# Minibinder substitutions against a Chryseobacterium single-stranded DNA-binding protein

The target is single-stranded DNA-binding protein from the Chryseobacterium group.

Target sequence: MSLRNKVTLIGHTGKEVEIFNYENGNKQATVSIATNDYYTKANGEKVEETQWHNLVAYGKTAEVMEKYMPKGKEIAIEGKLTYRSYDDKDGVKRMITEIRVEELVLLGSK

Starting binder: DEEEEEEYYDAALEAFLERVEQIIDEDDDDDDEAYIILIMSADELAEQFEKSKNKGSFISKLEKLRRSPKLSKRVRRAISLIITVFKQLLQ

The predicted pose of the binder on its target:
Amino acid sequence: MSLRNKVTLIGHTGKEVEIFNYENGNKQATVSIATNDYYTKANGEKVEETQWHNLVAYGKTAEVMEKYMPKGKEIAIEGKLTYRSYDDKDGVKRMITEIRVEELVLLGSK
Amino acid sequence: DEEEEEEYYDAALEAFLERVEQIIDEDDDDDDEAYIILIMSADELAEQFEKSKNKGSFISKLEKLRRSPKLSKRVRRAISLIITVFKQLLQ
């Protein structure tokens, strides 16, 4: 565990988990998670703000995500921020923020 | 009776801790079992925790369990995350 780069998120998965199996036997899981924040504007208006985060996991964590995380599942995760860039189909360089999941727990609605 | 219901949930949380401690103590190979129980039970535990009256006591016992030298890194991290989630529920 590293306190230098640590993220905790609680939210709901947006899609079914996508799995990629590497030739060396490694497994990667990816999914988006939605987090909701609530605040009140100066004029008294209440606002719900939804943010989407890209999750990536490997190994045992990816196996748990594959087996137990359907679309819409509430989860809590702990991981670290990572950044990578790629060239899109038009050759434009894009940056993506991903959270590498190191631990998760499954939650549900009440 | 709301007070009787709260005592039931307090007892359920204690029973869960005893079950996890027993699994950890009996066999190092059951580390995966303790891990799976923790991550799969958090949903039910959160509901029980919200209805219990001894929330602080349960958090303290989880903190104590987390410090056990017998835990794998994976189990310790799962407990830490549960503690974080449950502290959020106190707010």
């Amino acid at each position: 565990m590293s306190l230098r780069n640590k993220v905790t998120l609680i939210g709901h998965t947006g899609k079914e988990v996508e799995i990629f199996n590497y030739e060396n036997g490694n497994k990667q899981a990816t999914v988006s998670i939605a987090t909701n924040d609530y605040y009140t504007k100066a004029n008294g208006e209440k606002v719900e703000e939804t943010q989407w985060h890209n999750l990536v996991a490997y190994g045992k964590t990816a196996e748990v995500m594959e087996k137990y995380m359907p679309k819409g599942k509430e989860i809590a995760i702990e991981g670290k921020l990572t950044y990578r860039s790629y060239d899109d189909k038009d050759g434009v360089k894009r940056m993506i923020t991903e959270i590498r999941v190191e631990e998760l727990v499954l939650l549900g609605s009440k | 009776d709301e007070e009787e219901e709260e005592e039931y949930y307090d007892a359920a949380l204690e029973a869960f801790l005893e079950r996890v401690e027993q699994i950890i103590d009996e066999d190092d190979d059951d580390d995966d079992e303790a891990y799976i129980i923790l991550i799969m039970s958090a949903d039910e535990l959160a509901e029980q925790f919200e209805k219990s009256k001894n929330k602080g006591s349960f958090i303290s016992k989880l903190e104590k369990l987390r410090r056990s030298p017998k835990l794998s890194k994976r189990v310790r991290r799962a407990i830490s995350l549960i503690i974080t989630v449950f502290k959020q529920l106190l707010q």

All structures and substitution effects come from a model's scoring of predicted interfaces, not from measurement.

## Helices 3 and 5 along the target's C-terminal strand

Design 1 introduces Y35F, R74A and R77F into the starting binder, the initial template. Tyr35 hydrogen-bonds to target Glu103, Arg74 grazes target Lys60 and Glu103, and Arg77 forms a salt bridge with target Glu102. The design ranks lower and has no reliable pose. Removing polar partners for these glutamates together is a plausible cause.

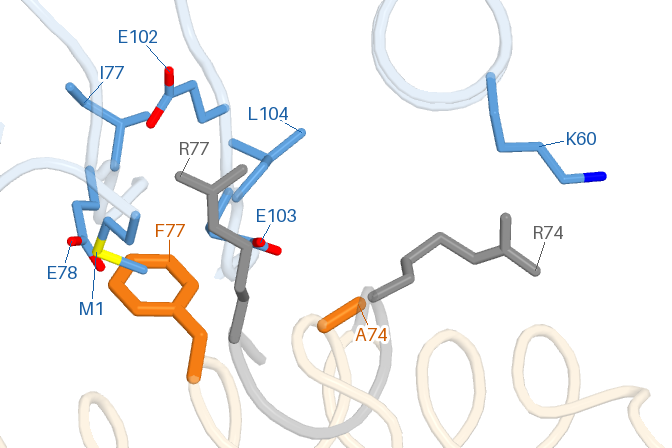
R77F and R74A near target Glu102 and Glu103, with old side chains gray, new ones orange and target residues blue. Only one of the repeated predictions is pictured each time, with dashes for its possible hydrogen bonds; the text follows the consensus of the predictions, so the two can differ.

Design 2 combines Y35K, A42K, D43V and A78T. Tyr35 contacts target Glu103, Ala42 rests on target Val105, Asp43 pairs backbones with target Leu106, and Ala78 skims target Glu103 and Val105. These changes are predicted to impair binding. The placement is uncertain, leaving the cause unresolved.

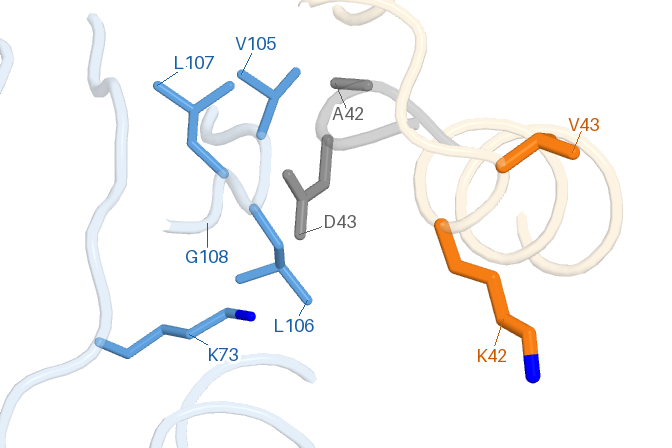
D43V and A42K overlaid on the template's pose, near target Val105 to Gly108.

Design 3 carries A42L and L81Y. Ala42 meets target Val105, while Leu81 lies across target Ala76 to Glu78 and Glu103 to Val105. The result is inferior by the score, with no dependable docking. Either larger side chain may crowd the strands.

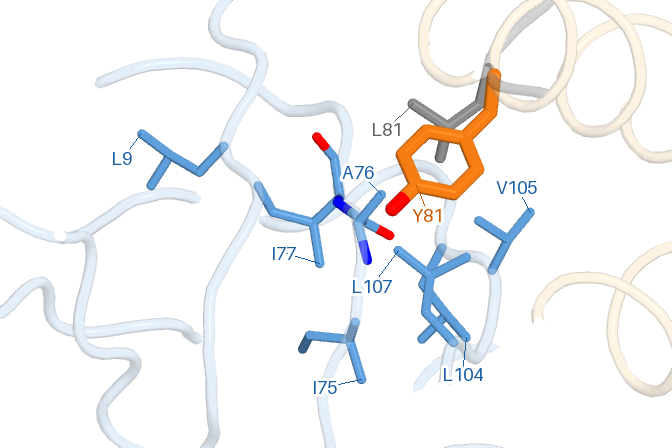
L81Y overlaid on the template's pose, near target Ala76, Ile77 and Val105.

Design 4 makes D43E, Q48E and A78T. Besides its backbone pairing, Asp43 touches target Leu107 and Gly108; Gln48 has no lasting contact, and Ala78 only marginal ones. The modelled interface improves, and this becomes the template. Glu43 trades the backbone bond for a salt bridge with target Lys73, Thr78 hydrogen-bonds to target Glu103, and Glu48 stays unengaged. Either new polar interaction could contribute.

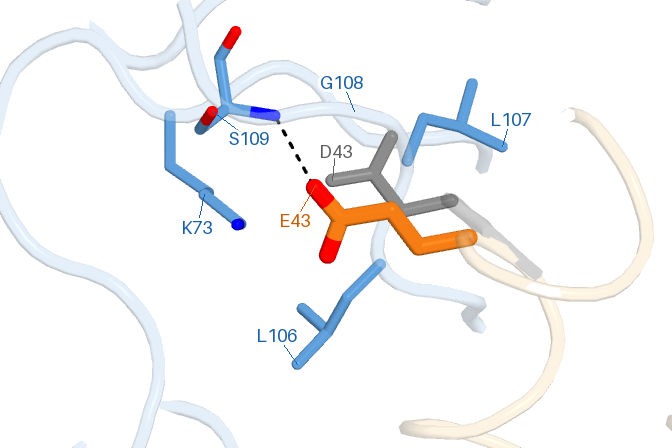
D43E beside target Lys73, Leu107 and Gly108.

## The binder's helical bundle and the target helix

Design 5 tests V20L in helix 2, where Val20 makes no persistent target contact. The ranking is essentially unchanged, and the template stays. Leu20 is likewise away from the interface.

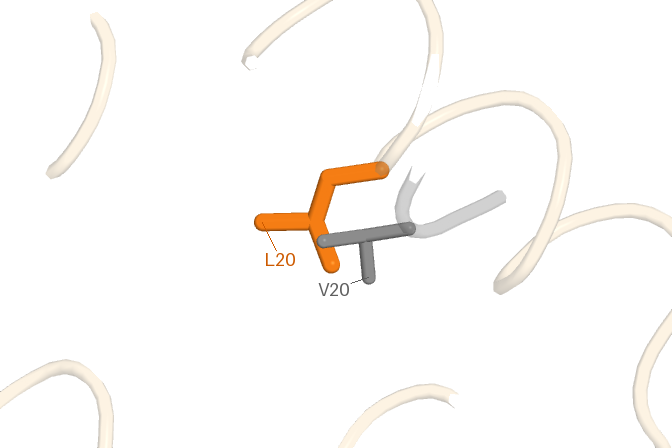
V20L, with no target residue close enough to draw.

Design 6 applies Y35R to a tyrosine now resting on target Lys60. The substitution is predicted to stabilize the complex and is carried forward. Arg35 hydrogen-bonds to target Thr61 and the backbone of target Glu102. Its long, positive side chain probably suits this polar, acidic edge.

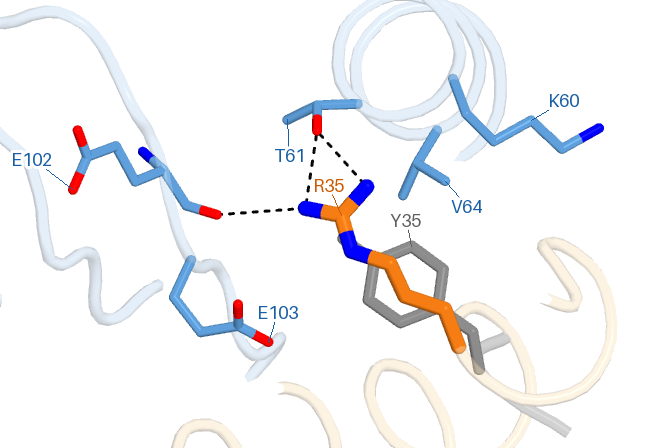
Y35R near target Lys60, Thr61 and Glu102.

Design 7 combines D32M, R77H, T78Y and L81V. Asp32 touches target Lys60, Arg77 bridges target Glu78 and Glu102, Thr78 bonds to target Glu103, and Leu81 covers the strands. It ranks far lower and lacks a credible pose. Lost charge pairing or reduced packing at position 81 could be responsible.

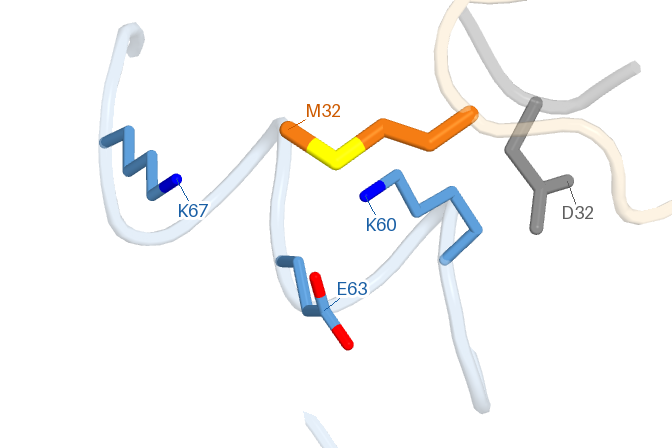
D32M overlaid on the template's pose, near target Lys60, Glu63 and Lys67.

Design 8 introduces E3A, I36L and A46T. Glu3 has no regular target partner, Ile36 contacts target Val64, and Ala46 contacts target Leu107. The score is comparable, so none is retained. Leu36 shifts to target Tyr68, perhaps an even exchange, while Thr46 only brushes target Leu107.

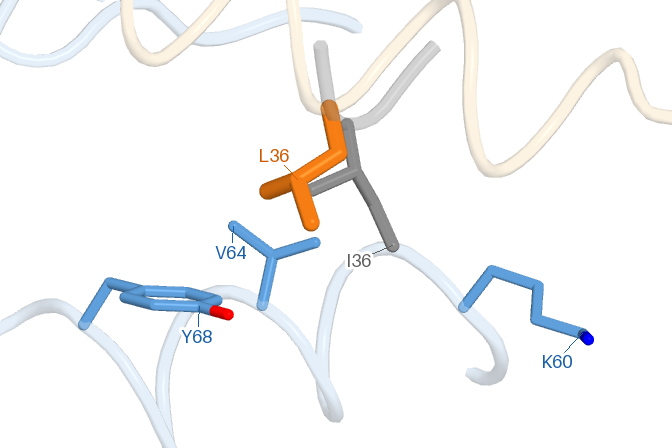
I36L near target Val64 and Tyr68.

Design 9 makes M40V, shortening a side chain that meets target Tyr68 and Leu106. Predicted binding is about the same, and Met40 stays. Val40 keeps only the tyrosine contact, suggesting that reaching the leucine matters little.

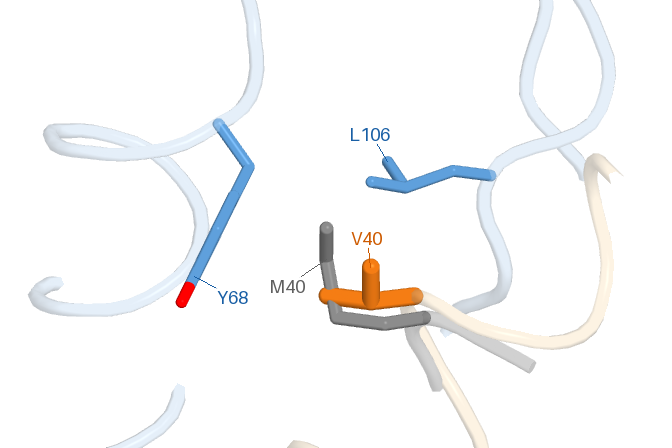
M40V beside target Tyr68 and Leu106.

## The surface around target Val105

Design 10 carries A46T, R74S, T78F and Q88M. Ala46 touches target Leu107, Arg74 and Thr78 engage target Glu103, and Gln88 lies on target Ile10. It is superior by the score and becomes the template. Thr46 adds a hydrogen bond to the backbone of target Gly108, and Phe78 packs against target Val105. Ser74 hydrogen-bonds to target Glu103, while Met88 remains on target Ile10. Added nonpolar packing and the backbone bond may both help, although Thr46 brings no evident gain in design 8.

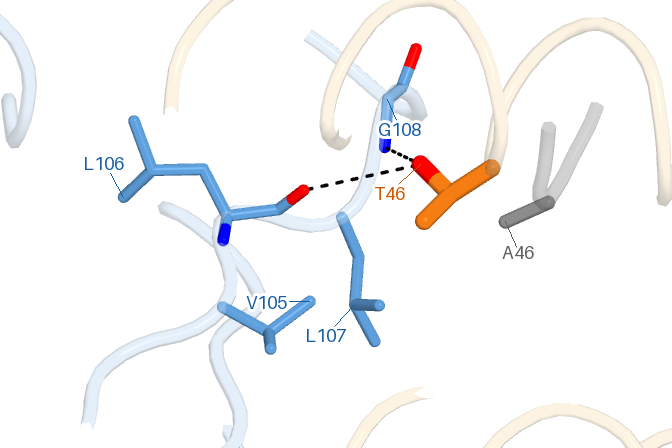
A46T beside target Leu107 and Gly108.

Design 11 pairs A42S with E47K. Ala42 now has no consistent target contact, and Glu47 rests on target Gly108. The modelled interface deteriorates sharply. Ser42 reaches target Val105 and the backbone of target Leu106, and Lys47 stays on the glycine, but Thr46 loses its backbone bond. A shifted strand end or the charge reversal may be to blame.

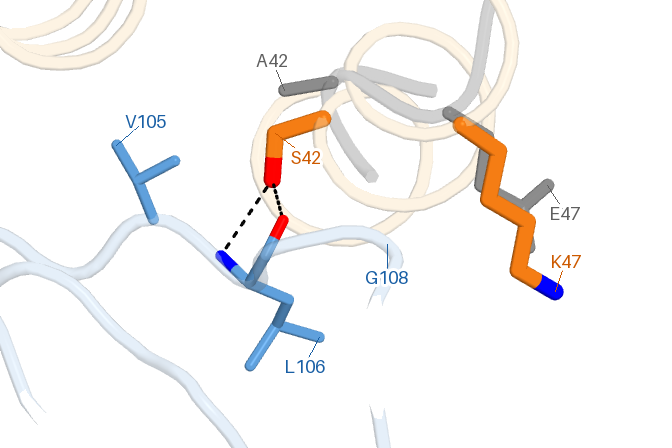
E47K and A42S near target Val105, Leu106 and Gly108.

Design 12 tests F78M, replacing the ring that sits on target Val105. This is predicted to destabilize the complex substantially. Met78 contacts target Glu103 instead, and Arg77 loses its salt bridge to target Glu78. In this template, the ring appears to cover the valine better than a flexible chain does.

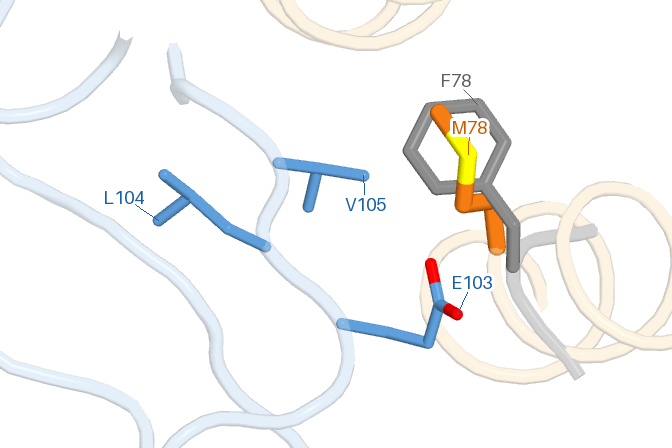
F78M near target Glu103 and Val105.

Design 13 applies A42V to the unengaged alanine. It ranks much lower. Val42 gains contact with target Val105, but Thr46 loses target Leu107 and Gly108, and Glu47 also leaves the glycine. The branched side chain may wedge the strand end away from helix 3.

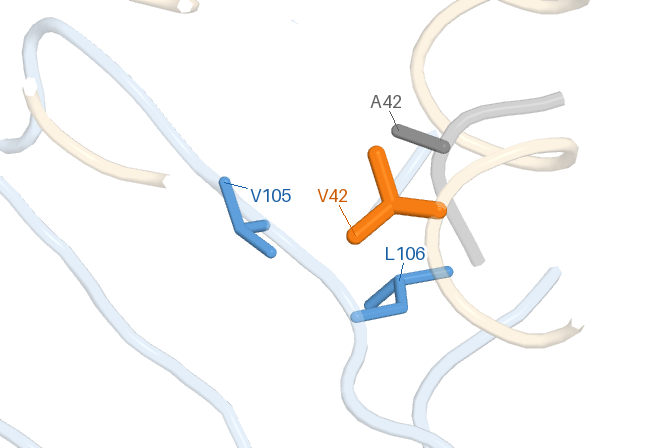
A42V beside target Val105 and Leu106.

Design 14 combines D32F, I36F, E43D and F78P. The original residues contact target Lys60, Val64, Lys73 and Val105, respectively. The design is markedly inferior by the score. Phe32 and Phe36 lie on the target helix and Asp43 keeps the salt bridge, but Pro78 leaves target Val105 and Thr46 loses its contacts. Losing the ring at position 78 fits design 12, and proline may also distort helix 5.

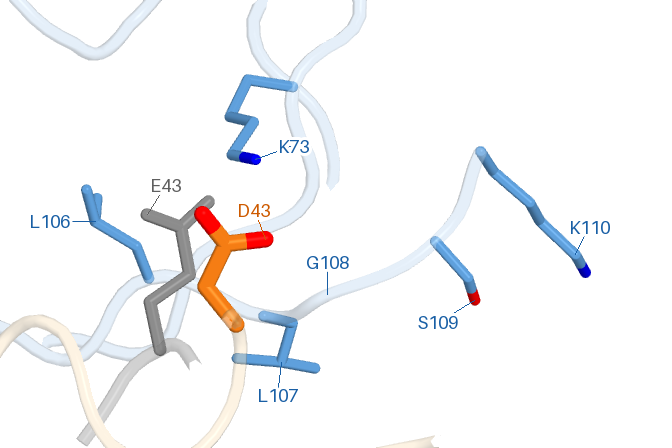
E43D near target Lys73, Leu106 and Leu107.

Design 15 makes L81E, where the leucine contacts target Ala76, Ile77, Glu103 and Val105. It is predicted to impair binding severely, and no convincing pose emerges. The likely cost is burying a negative charge on a largely nonpolar patch bordered by glutamates.

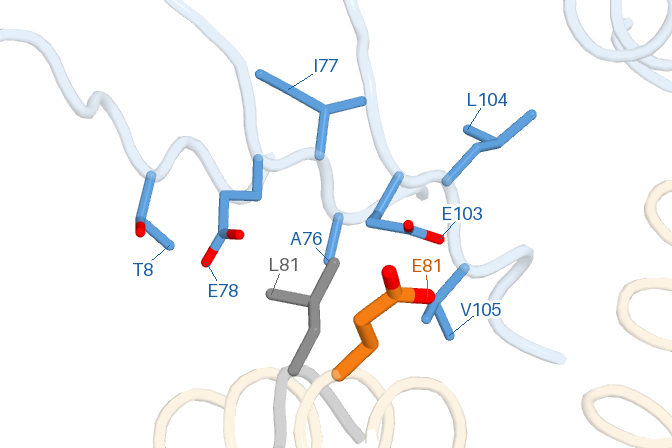
L81E overlaid on the template's pose, near target Ala76, Glu103 and Val105.

## The flanks of the interface

Design 16 introduces E43I, K73Y and R77T. Glu43 bridges target Lys73, the binder's own Lys73 grazes target Met1, and Arg77 bridges target Glu78 and Glu103. The modelled interface deteriorates greatly. Ile43 and Tyr73 make only glancing contacts, and Thr77 touches the glutamates without pairing charges. Losing salt bridges on both flanks is the probable explanation.

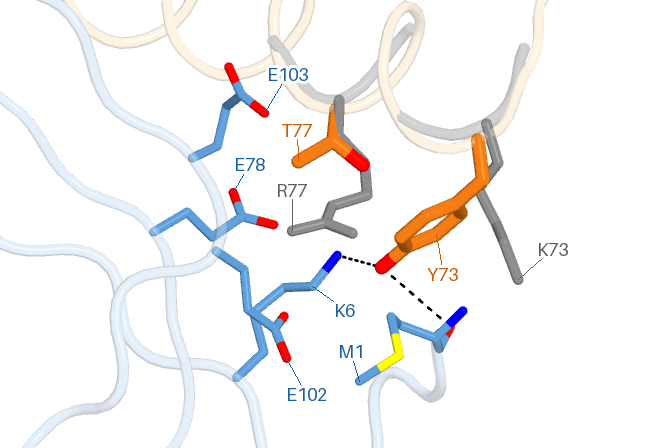
R77T and K73Y near target Met1, Glu78 and Glu103.

Design 17 tests I36L alone, with Ile36 on target Val64. It ranks level with the template, which is kept. Leu36 again moves to target Tyr68, suggesting that either aliphatic side chain suits this helix face.

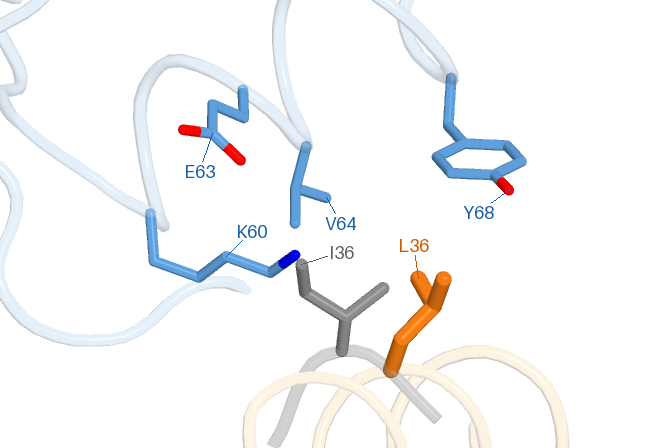
I36L near target Val64 and Tyr68.

Design 18 pairs S74R with I82L. Ser74 hydrogen-bonds to target Glu103, and Ile82 contacts target Val105. The pair is predicted to improve binding and is adopted. Arg74 restores a salt bridge to the glutamate. Leu82 only skims target Val105, but Val85 now reaches it, and Arg35 regains target Thr61. Charge pairing and repacking could each contribute.

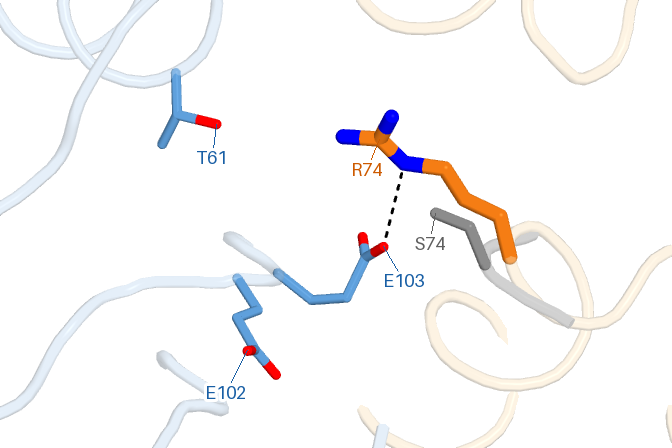
S74R near target Glu102 and Glu103.

## The overall interface

Design 18 is the best overall and ranks far higher than the starting binder, with a confidently predicted interface. It carries Y35R, D43E, A46T, Q48E, A78F, I82L and Q88M.

Final binder: DEEEEEEYYDAALEAFLERVEQIIDEDDDDDDEARIILIMSAEELTEEFEKSKNKGSFISKLEKLRRSPKLSKRVRRFISLLITVFKMLLQ

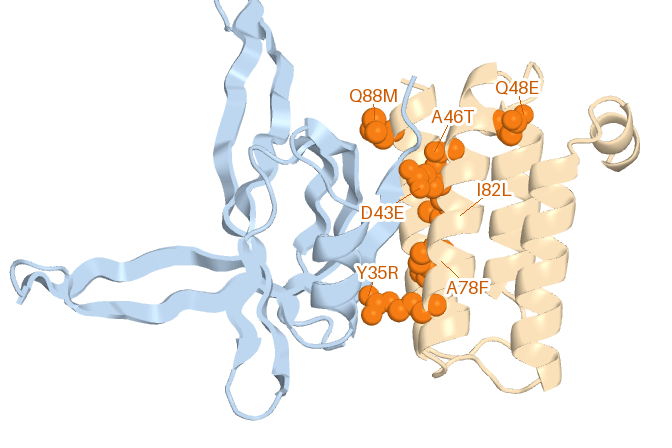
The final complex, with the target pale blue, the binder pale orange and side chains that differ from the start as orange spheres.

The predictions favor a nonpolar center flanked by complementary charges. The center uses binder Leu81 across the target strands, Phe78 and Val85 on target Val105, and Ile39 on target Val64 and Leu106. Arginines at binder positions 74 and 77 meet target Glu103 and Glu102, while Arg35 bonds to target Thr61. On the opposite flank, binder Glu43 pairs with target Lys73, and Thr46 bonds to the backbone of target Gly108. Single substitutions support Arg35, Phe78 and Leu81 most directly; the roles of the others are inferred from contacts and combined changes.

Binder positions 36 and 40 tolerate the alternative aliphatic residues tested, whereas position 42 appears best left as alanine. The predictions disfavor a negative charge at position 81, methionine in place of Phe78, and combinations that strip away the flanking salt bridges.